Tuning a minibinder against a Pseudoteredinibacter carboxylesterase

The surface this binder covers is a largely hydrophobic helical stretch, with a nearby loop and a second helix that bring positive charges to its edge. It belongs to the target, a pimeloyl-ACP methyl ester carboxylesterase from Pseudoteredinibacter. None of the binders here has been made or tested, and all structures and binding effects are computed predictions.

Target sequence: MYQQIQEQRSDMSHGKGHFHEINAKNETAETLHFYHATGFPFGSYADLLGRLSEDCNIFGLAHRGCWEDQAEPESSVAWYNYADDLIEFLDKQKRGPVVGMGHSIGGVTTMFAAIKRPDLFSKIVLIDPVFVAPPLWYMSRLARLINKPVPMAAVAKKRPNHWGSREEAVEFHRGKRAFSRFTDVSMEAYGHFGIKETDKGFGLRFSRDWEAHIYSSVPYIWRQLPKLKLPVLGLRGEYSDVLMDKSWNRWKKLRPQDQLISLSECGHMLPHERPLECAEHIREFLK

Starting binder, 65 residues: MFGLSKKEIKKILKQLIKKAKNNEKVRKIAKSFLQLISDDDDEFDEEENESIKEVLKLLVELLKK

Folding the sequences together gives this model.
């Protein structure tokens, strides 16, 4: 089922990196880099990426939270550093300009990379990027500075990280709100790529400490977003609790040239909930 | 209700830093926000202005404790 998703090593300045690749089924010139979300490794997007691989070669650097033997996050690591990881990776790969696509944090960090190195990208696809509106961002920044944990970071640190079987881990997650609208294919892919074997059973592939750090270090993106000089498709889920109406409307005002589409009956996890509709919009944008 | 200019906000943050010499949390927070806004020439829009005003109000309240 997942044999088309090949994992390869890529030693990085900051660790033992790896990436995944899916070759196009048809002959094509399009190459697409996909930067995944926190806690959802590349392969967990198999439903969406499998559909796109009809006409695209797709590859994606794994975020540091998935890297083997990765040290705990230093407090100074910012989302810009994950964009620098992407830039280093793309410079090593030398595939020419690619379509830059990302979900959630992967959207923001792809955008940052494209602002810093527009020569590496031809077009940008942002799927429910983490654009926190100014009121919420300023308040969350203040809360962090007075040493109050961000709620999502606190939850991440307390996530269960041990199951007796892969099936137990999948059933545990199937019951969580974030997974409530996943397709069966997306849920199965999460079980394969988001859960790993350990010495004593099964655990999370994405480090809980890195997940918590990411949620505690969300950047203010509104000074960067206007600097992006490439064609942009933005997708969001109608029910998104991440890319909410305030941020969506602010994005429209700042960049009226961007193609912005709100998908019905899905949330922040739309690549896993409505992969067919996501793929249709992305294919149209790439034509 | 007119917004504060970025220059005025910087001035208020510098005053808070001076007043907070015995409150390291408030001092650190005010310095962080001052650094954040100092390298950008663009003025705040209305939503940004209201957001930073709320932070300034909370910092003043923290100093009174």
């Amino acid at each position: 089922m997942y044999q088309q998703i090949q994992e390869q090593r890529s030693d990085m300045s900051h660790g033992k990196g790896h990436f995944h690749e899916i070759n196009a089924k048809n002959e094509t010139a399009e190459t697409l880099h996909f930067y995944h979300a926190t806690g959802f490794p590349f392969g967990s997007y198999a439903d969406l990426l499998g559909r796109l691989s009809e006409d695209c070669n797709i590859f994606g650097l794994a975020h540091r939270g998935c890297w083997e033997d990765q040290a705990e996050p230093e407090s100074s690591v910012a989302w810009y550093n994950y964009a620098d990881d992407l830039i280093e990776f793309l410079d090593k790969q030398k595939r020419g300009p690619v379509v830059g696509m990302g979900h959630s944090i992967g959207g923001v960090t792809t955008m940052f990379a494209a602002i810093k190195r527009p020569d590496l990208f031809s077009k940008i696809v942002l799927i429910d990027p983490v654009f926190v509106a100014p009121p919420l961002w300023y308040m969350s920044r203040l809360a962090r500075l007075i040493n109050k944990p961000v709620p999502m970071a606190a939850v991440a640190k307390k996530r269960p990280n041990h199951w007796g079987s892969r099936e137990e881990a999948v059933e545990f997650h199937r019951g969580k709100r974030a997974f409530s609208r996943f397709t069966d294919v997306s849920m199965e892919a999460y079980g394969h790529f988001g859960i790993k074997e350990t010495d004593k059973g099964f655990g999370l592939r994405f480090s809980r400490d890195w997940e918590a750090h990411i949620y505690s270090s969300v950047p203010y993106i509104w000074r960067q977003l206007p600097k992006l000089k490439l064609p942009v498709l933005g997708l969001r889920g109608e029910y998104s609790d991440v890319l909410m109406d305030k941020s969506w409307n602010r994005w429209k005002k700042l960049r009226p040239q961007d193609q912005l589409i709100s998908l019905s009956e899905c949330g922040h996890m739309l690549p896993h909930e409505r992969p067919l509709e996501c793929a249709e919009h992305i294919r149209e944008f790439l034509k | 209700m007119f917004g504060l200019s970025k220059k005025e906000i910087k001035k208020i943050l510098k005053q808070l830093i001076k007043k907070a010499k015995n409150n390291e949390k408030v001092r650190k927070i005010a310095k962080s926000f001052l650094q954040l806004i100092s390298d950008d020439d663009d003025e705040f829009d209305e939503e940004e202005n209201e957001s930073i005003k709320e932070v300034l109000k909370l910092l003043v309240e923290l100093l009174k404790k």

At the start, the binder's second and third helices lie across the target's P134, P135, W137, Y138, M139, R141, L142, L145 and I146. The acidic loop between these helices and the beginning of the third face the target's Y220, R223 and R250. Every mutation is in the binder. Each mutant is built from and compared with the template, the best design so far, which is initially the starting binder.

What does E48→V do near the beginning of the third helix? It gives a poorer predicted binder, and the template stays. E48 rests against the target's P134, Y220 and R250, hydrogen bonds to Y220 and forms salt bridges with R223 and R250. With valine, the binder cannot be placed reliably. A short hydrocarbon side chain can make none of those polar interactions, which probably explains the loss.

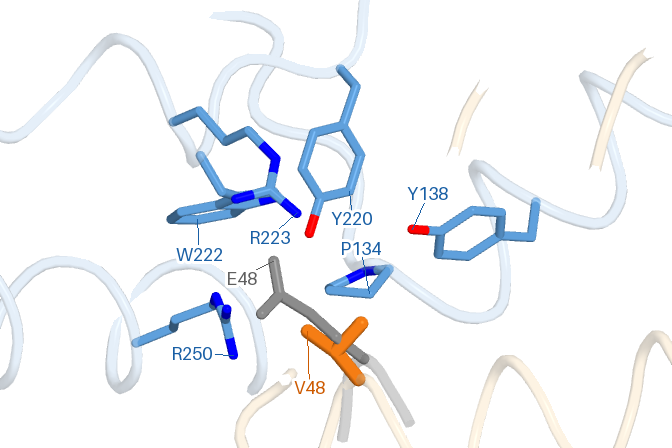
E48→V near the target's P134, Y220, R223 and R250, with the old side chain in gray, the new one in orange and target residues in blue. Only one of the repeated predictions is pictured each time, with dashes for its possible hydrogen bonds; some don't hold up in repeat predictions, and the text doesn't count them.

How does D45→G fare in the loop? This mutant is a poorer predicted binder and is set aside. D45 pairs with the target's R250, whereas the glycine version has no dependable binding position. Removing the carboxylate removes that salt bridge, and glycine may also loosen the loop.

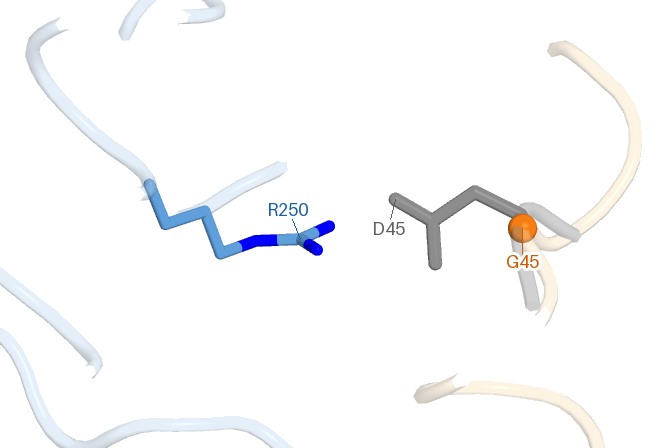
D45→G, overlaid on the template's pose, with the target's R250.

And D40→S, earlier in the same loop? The result is neither a better nor a poorer predicted binder, so D40 remains. Its salt bridge with the target's R223 gives way to a glancing contact from serine. Meanwhile the binder's K6 no longer sits close to R223, a pairing of like charges. The two effects may offset each other, or this salt bridge may simply contribute little.

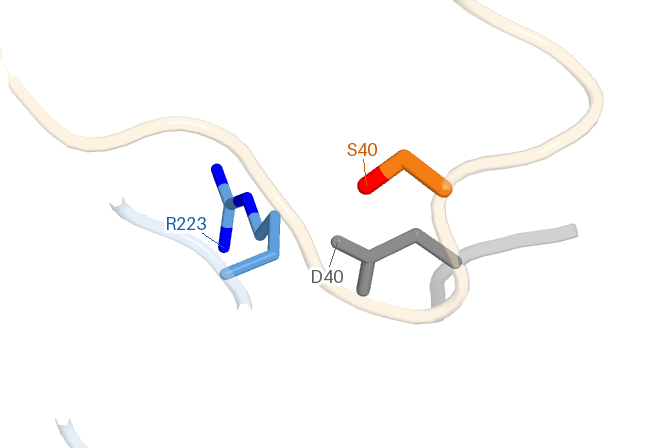
D40→S beside the target's R223.

What happens when F33→V, D45→L and E47→M come together? They make a poorer predicted binder, and none is kept. In the template, F33 of the second helix lies against the target's Y138, R141 and L145. D45 and E47 both pair with R250, and E47 also covers P134 and P135. The mutant's placement is uncertain. Shrinking the aromatic side chain and removing the acids could each hurt, and their shares cannot be separated.

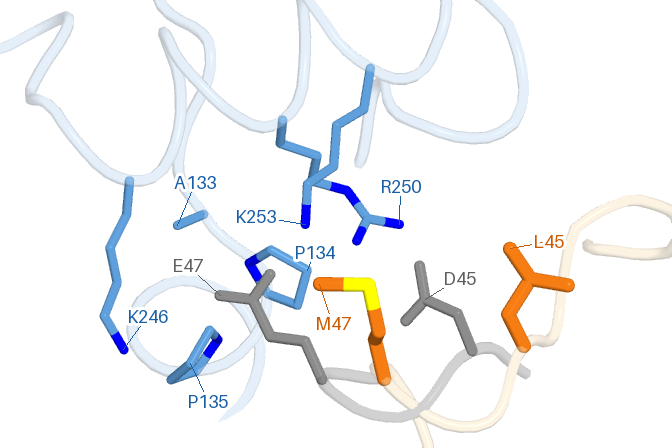
E47→M and D45→L, overlaid on the template's pose, near the target's P134, P135, K246 and R250.

What comes of D42→Q in the loop? A better predicted binder, which becomes the template. D42 only grazes the target's R223, while Q42 lies against it and forms a hydrogen bond. Glutamine is one carbon longer, and that extra reach may suit the position.

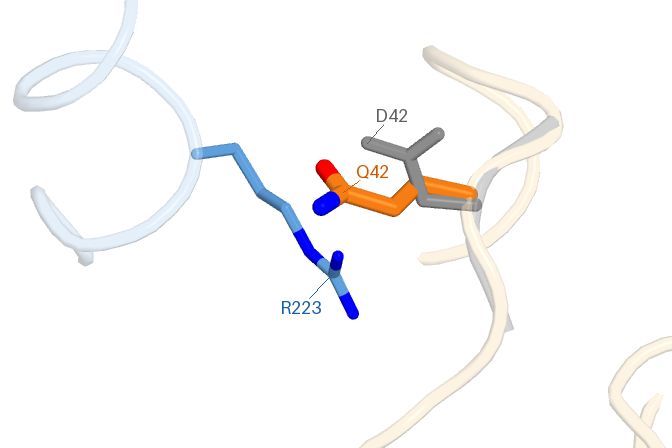
D42→Q beside the target's R223.

How does Q42→E compare? It is about as good a predicted binder, and glutamine stays. E42 makes only slight contact with the target's R223, without glutamine's hydrogen bond, so the contacts do not explain the tie. Since the two side chains are equally long, length may count for more here than charge or that particular bond.

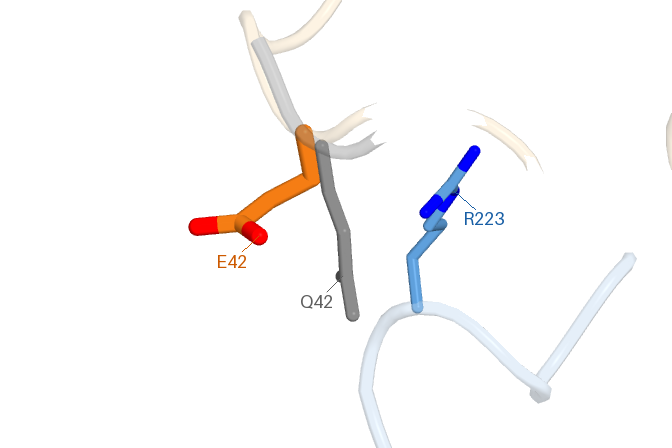
Q42→E beside the target's R223.

What about F33→Y, E43→K and E48→Q in one mutant? This is a far poorer predicted binder, and the template is unchanged. F33 sits among the target's Y138, R141, L142 and L145, E43 just brushes R223, and E48 bonds with Y220, R223 and R250. No trustworthy complex emerges for the mutant. Glutamine keeps the shape of E48 but cannot form salt bridges, and lysine adds positive charge near an arginine. Both are plausible causes, but neither is isolated.

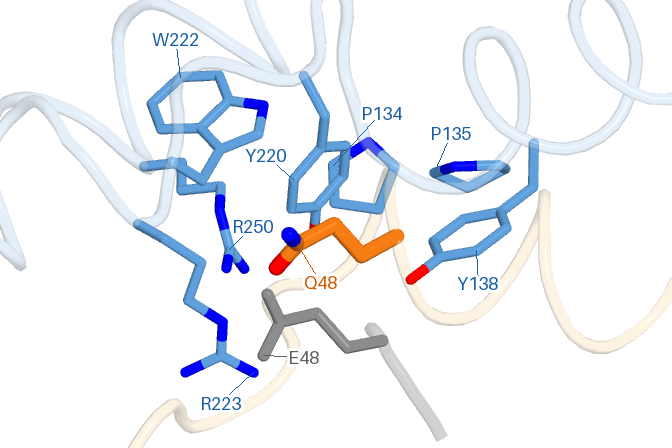
E48→Q, overlaid on the template's pose, near the target's P134, Y220, R223 and R250.

Where do D45→Y and E54→V lead? To a far poorer predicted binder, so both are dropped. D45 pairs with the target's R250, while E54, in the third helix, has no lasting contact with the target. The mutant has no well-defined position. The lost salt bridge is the natural suspect, given the glycine result, although valine is also less suited to a helix than glutamate.

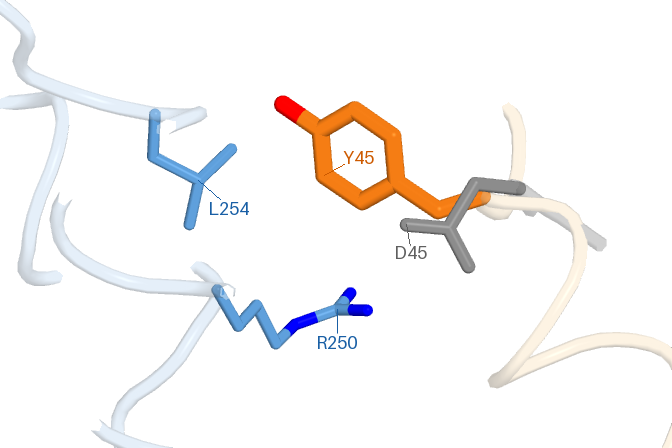
D45→Y near the target's R250 and L254.

What is the effect of F33→Y with E54→A? The pair yields a better predicted binder and is carried forward. Like phenylalanine, Y33 lies against the target's Y138, R141 and L142, and its hydroxyl adds hydrogen bonds to the backbone of Y138 and L142. Its contact with L145 fades, as does that of the binder's K25 with I146. A54, like E54, has no consistent target contact, though alanine favors a helix. Either mutation could supply the gain. The result also suggests that tyrosine was not the main problem when combined with E43→K and E48→Q.

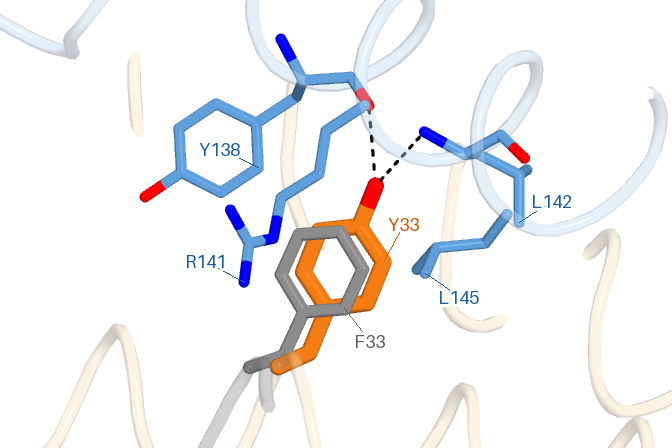
F33→Y among the target's Y138, R141, L142 and L145.

How does S32→D turn out in the second helix? The mutant is a better predicted binder and takes over as the template. S32 hydrogen bonds to the target's R141, whereas D32 forms a salt bridge with it and also rests on L145. Matching the arginine with an opposite charge probably outweighs the contact that the binder's L36 loses with Y138.

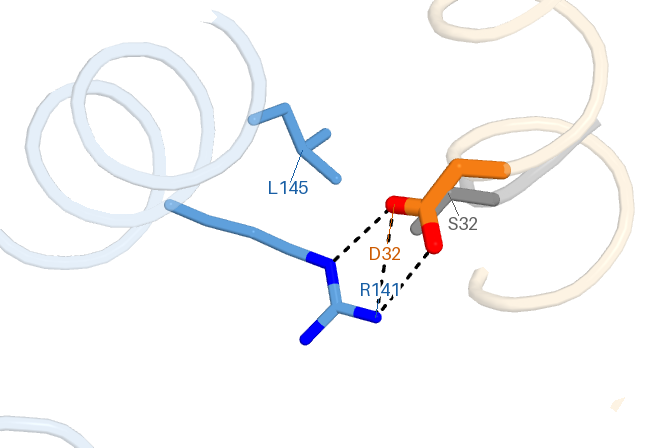
S32→D beside the target's R141 and L145.

What follows from E48→S? A far poorer predicted binder results, and E48 stays. Glutamate lies against the target's P134 and Y220, hydrogen bonds to Y220 and bridges R223 and R250. With serine, the prediction finds no convincing placement. Serine is polar but short and neutral, so together with valine it suggests that this position needs glutamate's reach and charge.

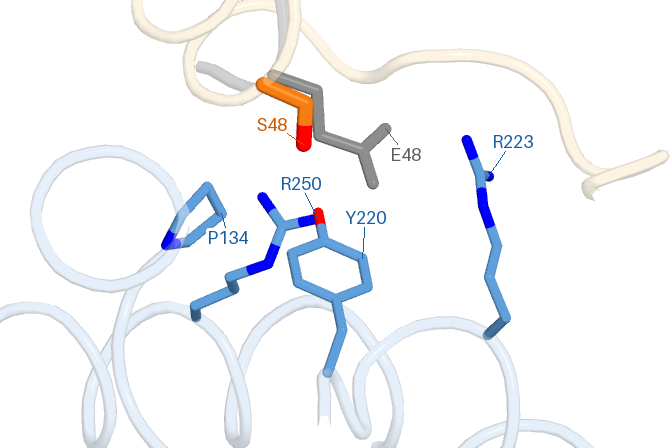
E48→S, overlaid on the template's pose, near the target's P134, Y220, R223 and R250.

And E47→N, next door? It makes a far poorer predicted binder and is discarded. In this template E47 lies along the target's P134, P135 and K246 and forms salt bridges with K246 and R250. The mutant's binding position is unresolved. Shorter and uncharged, asparagine probably cannot both cover the prolines and engage the basic residues.

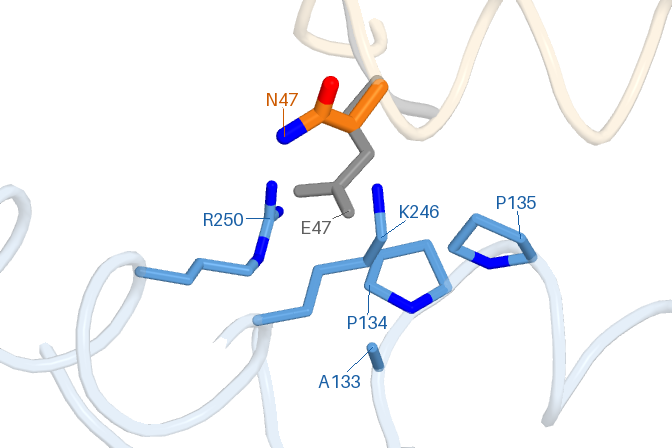
E47→N, overlaid on the template's pose, near the target's P134, P135, K246 and R250.

What does S51→F do, a turn further along the helix? The mutant is a far poorer predicted binder, so serine remains. S51 sits against the target's P134 and Y138, and with phenylalanine no reliable complex is found. Although these neighbors are hydrophobic, there is probably too little room for a ring, which would push the helix away.

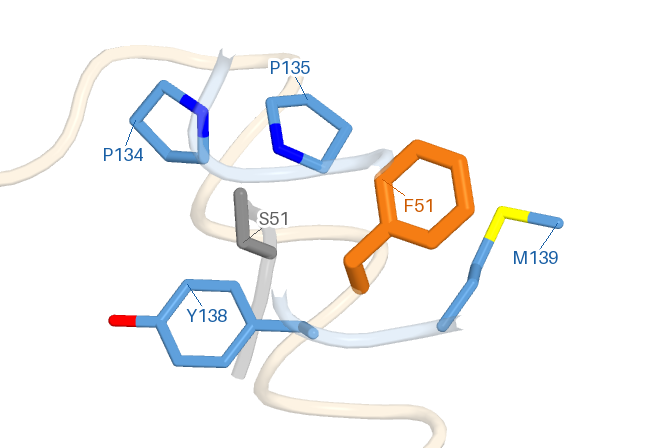
S51→F near the target's P134, P135, Y138 and M139.

How does the charge reversal E43→R fare in the loop? It is much the same as a predicted binder, and the template stays. Glutamate and arginine alike make only marginal contact with the target's R223, and the binder's K6 moves out of range of that residue. Charge seems to matter little at position 43, which points toward E48→Q as the likelier culprit in the mutant that also carried E43→K.

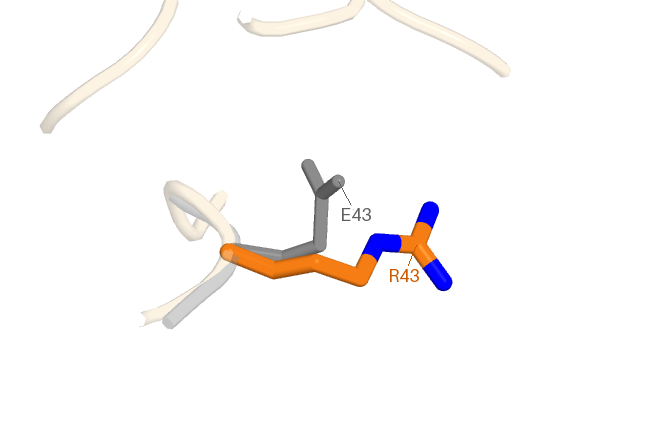
E43→R, with no target residue close enough to be drawn.

What if D40→F, E43→F and E47→N are combined? They produce a far poorer predicted binder, and all are left behind. D40 pairs with the target's R223, E43 skims it, and E47 engages the prolines, K246 and R250. The mutant cannot be positioned with confidence. E47→N has a similarly large effect alone, so little can be concluded about the phenylalanines.

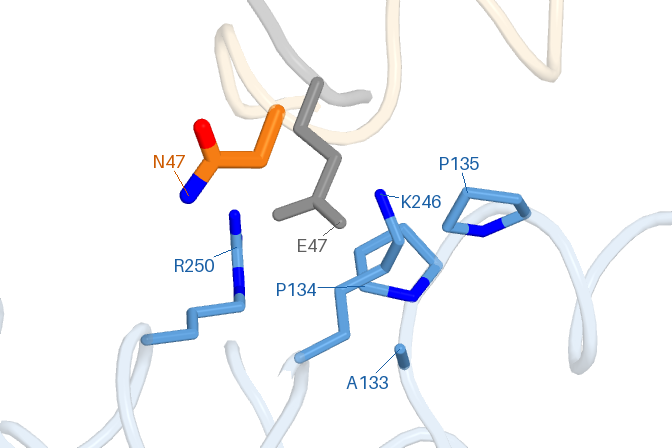
E47→N, overlaid on the template's pose, near the target's P134, P135, K246 and R250.

What is the result of S51→G? It is a better predicted binder and becomes the template. Where serine presses on the target's P134 and Y138, glycine only lightly meets these residues and P135. The binder's E50 now reaches P135 and A54 reaches M139, though E47 loses its salt bridge with K246. Glycine usually destabilizes a helix, but here it may let the helix settle closer to the target, which fits the phenylalanine result.

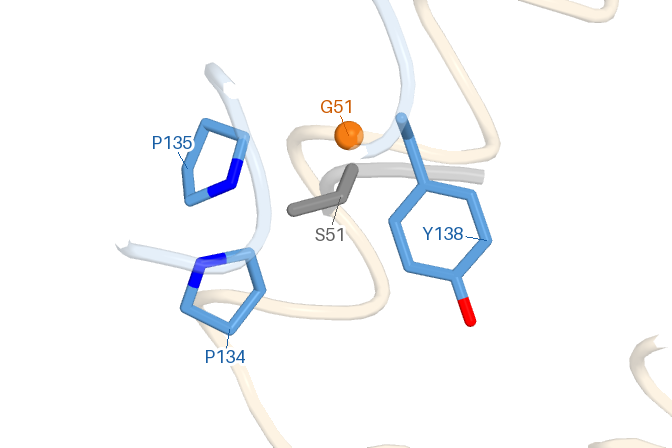
S51→G near the target's P134, P135 and Y138.

How do K28→R, F44→L and L58→I perform together? They give a better predicted binder, and all three are kept. In the second helix, K28 has no regular target contact, while R28 hydrogen bonds to the backbone of the target's L145. In the loop, F44 lies against Y138, whereas L44 only brushes Y138 and R223. In the third helix, I58 covers M139 and L142 as leucine did, and A54 loses its contact with M139. The new hydrogen bond is a plausible contributor, but no mutation can be credited individually.

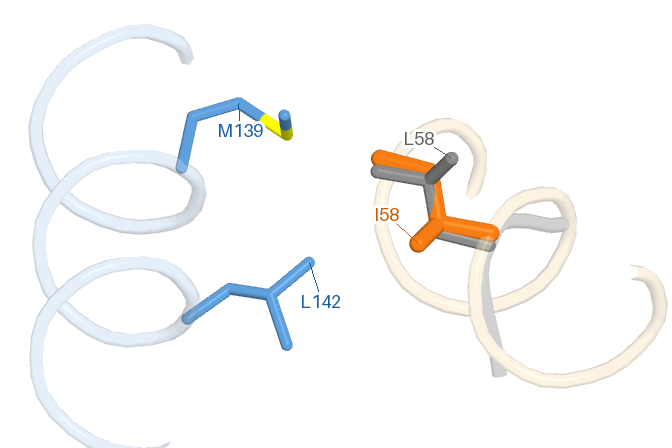
L58→I beside the target's M139 and L142.

That mutant is the best design overall, a far better predicted binder than the start, with a confidently modelled interface. It carries K28→R, S32→D, F33→Y, D42→Q, F44→L, S51→G, E54→A and L58→I.

Final binder: MFGLSKKEIKKILKQLIKKAKNNEKVRRIAKDYLQLISDDDQELDEEENEGIKAVLKILVELLKK

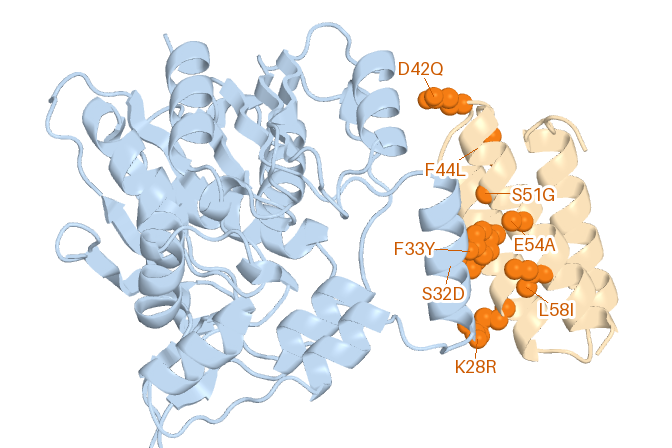
The whole final complex, with the target in pale blue, the binder in pale orange and side chains that differ from the start as orange spheres.

What, then, does this target want from a binder? The predictions favor acids facing its basic edge: E48 toward the target's Y220, R223 and R250, E47 between the prolines and R250, D45 at R250, and D32 at R141. Over the hydrophobic stretch, they favor nonpolar side chains at the binder's I29, L36, I52, V55 and I58, although the first four were never varied. Y33 and R28 add hydrogen bonds to the target's backbone, with the caution that each arrived alongside other mutations.

The predictions also favor glycine at binder position 51 and glutamine or glutamate over aspartate at 42, while 40 tolerates serine and 43 tolerates arginine. They argue against bulk at 51 and against trading the acids at 45, 47 or 48 for neutral side chains.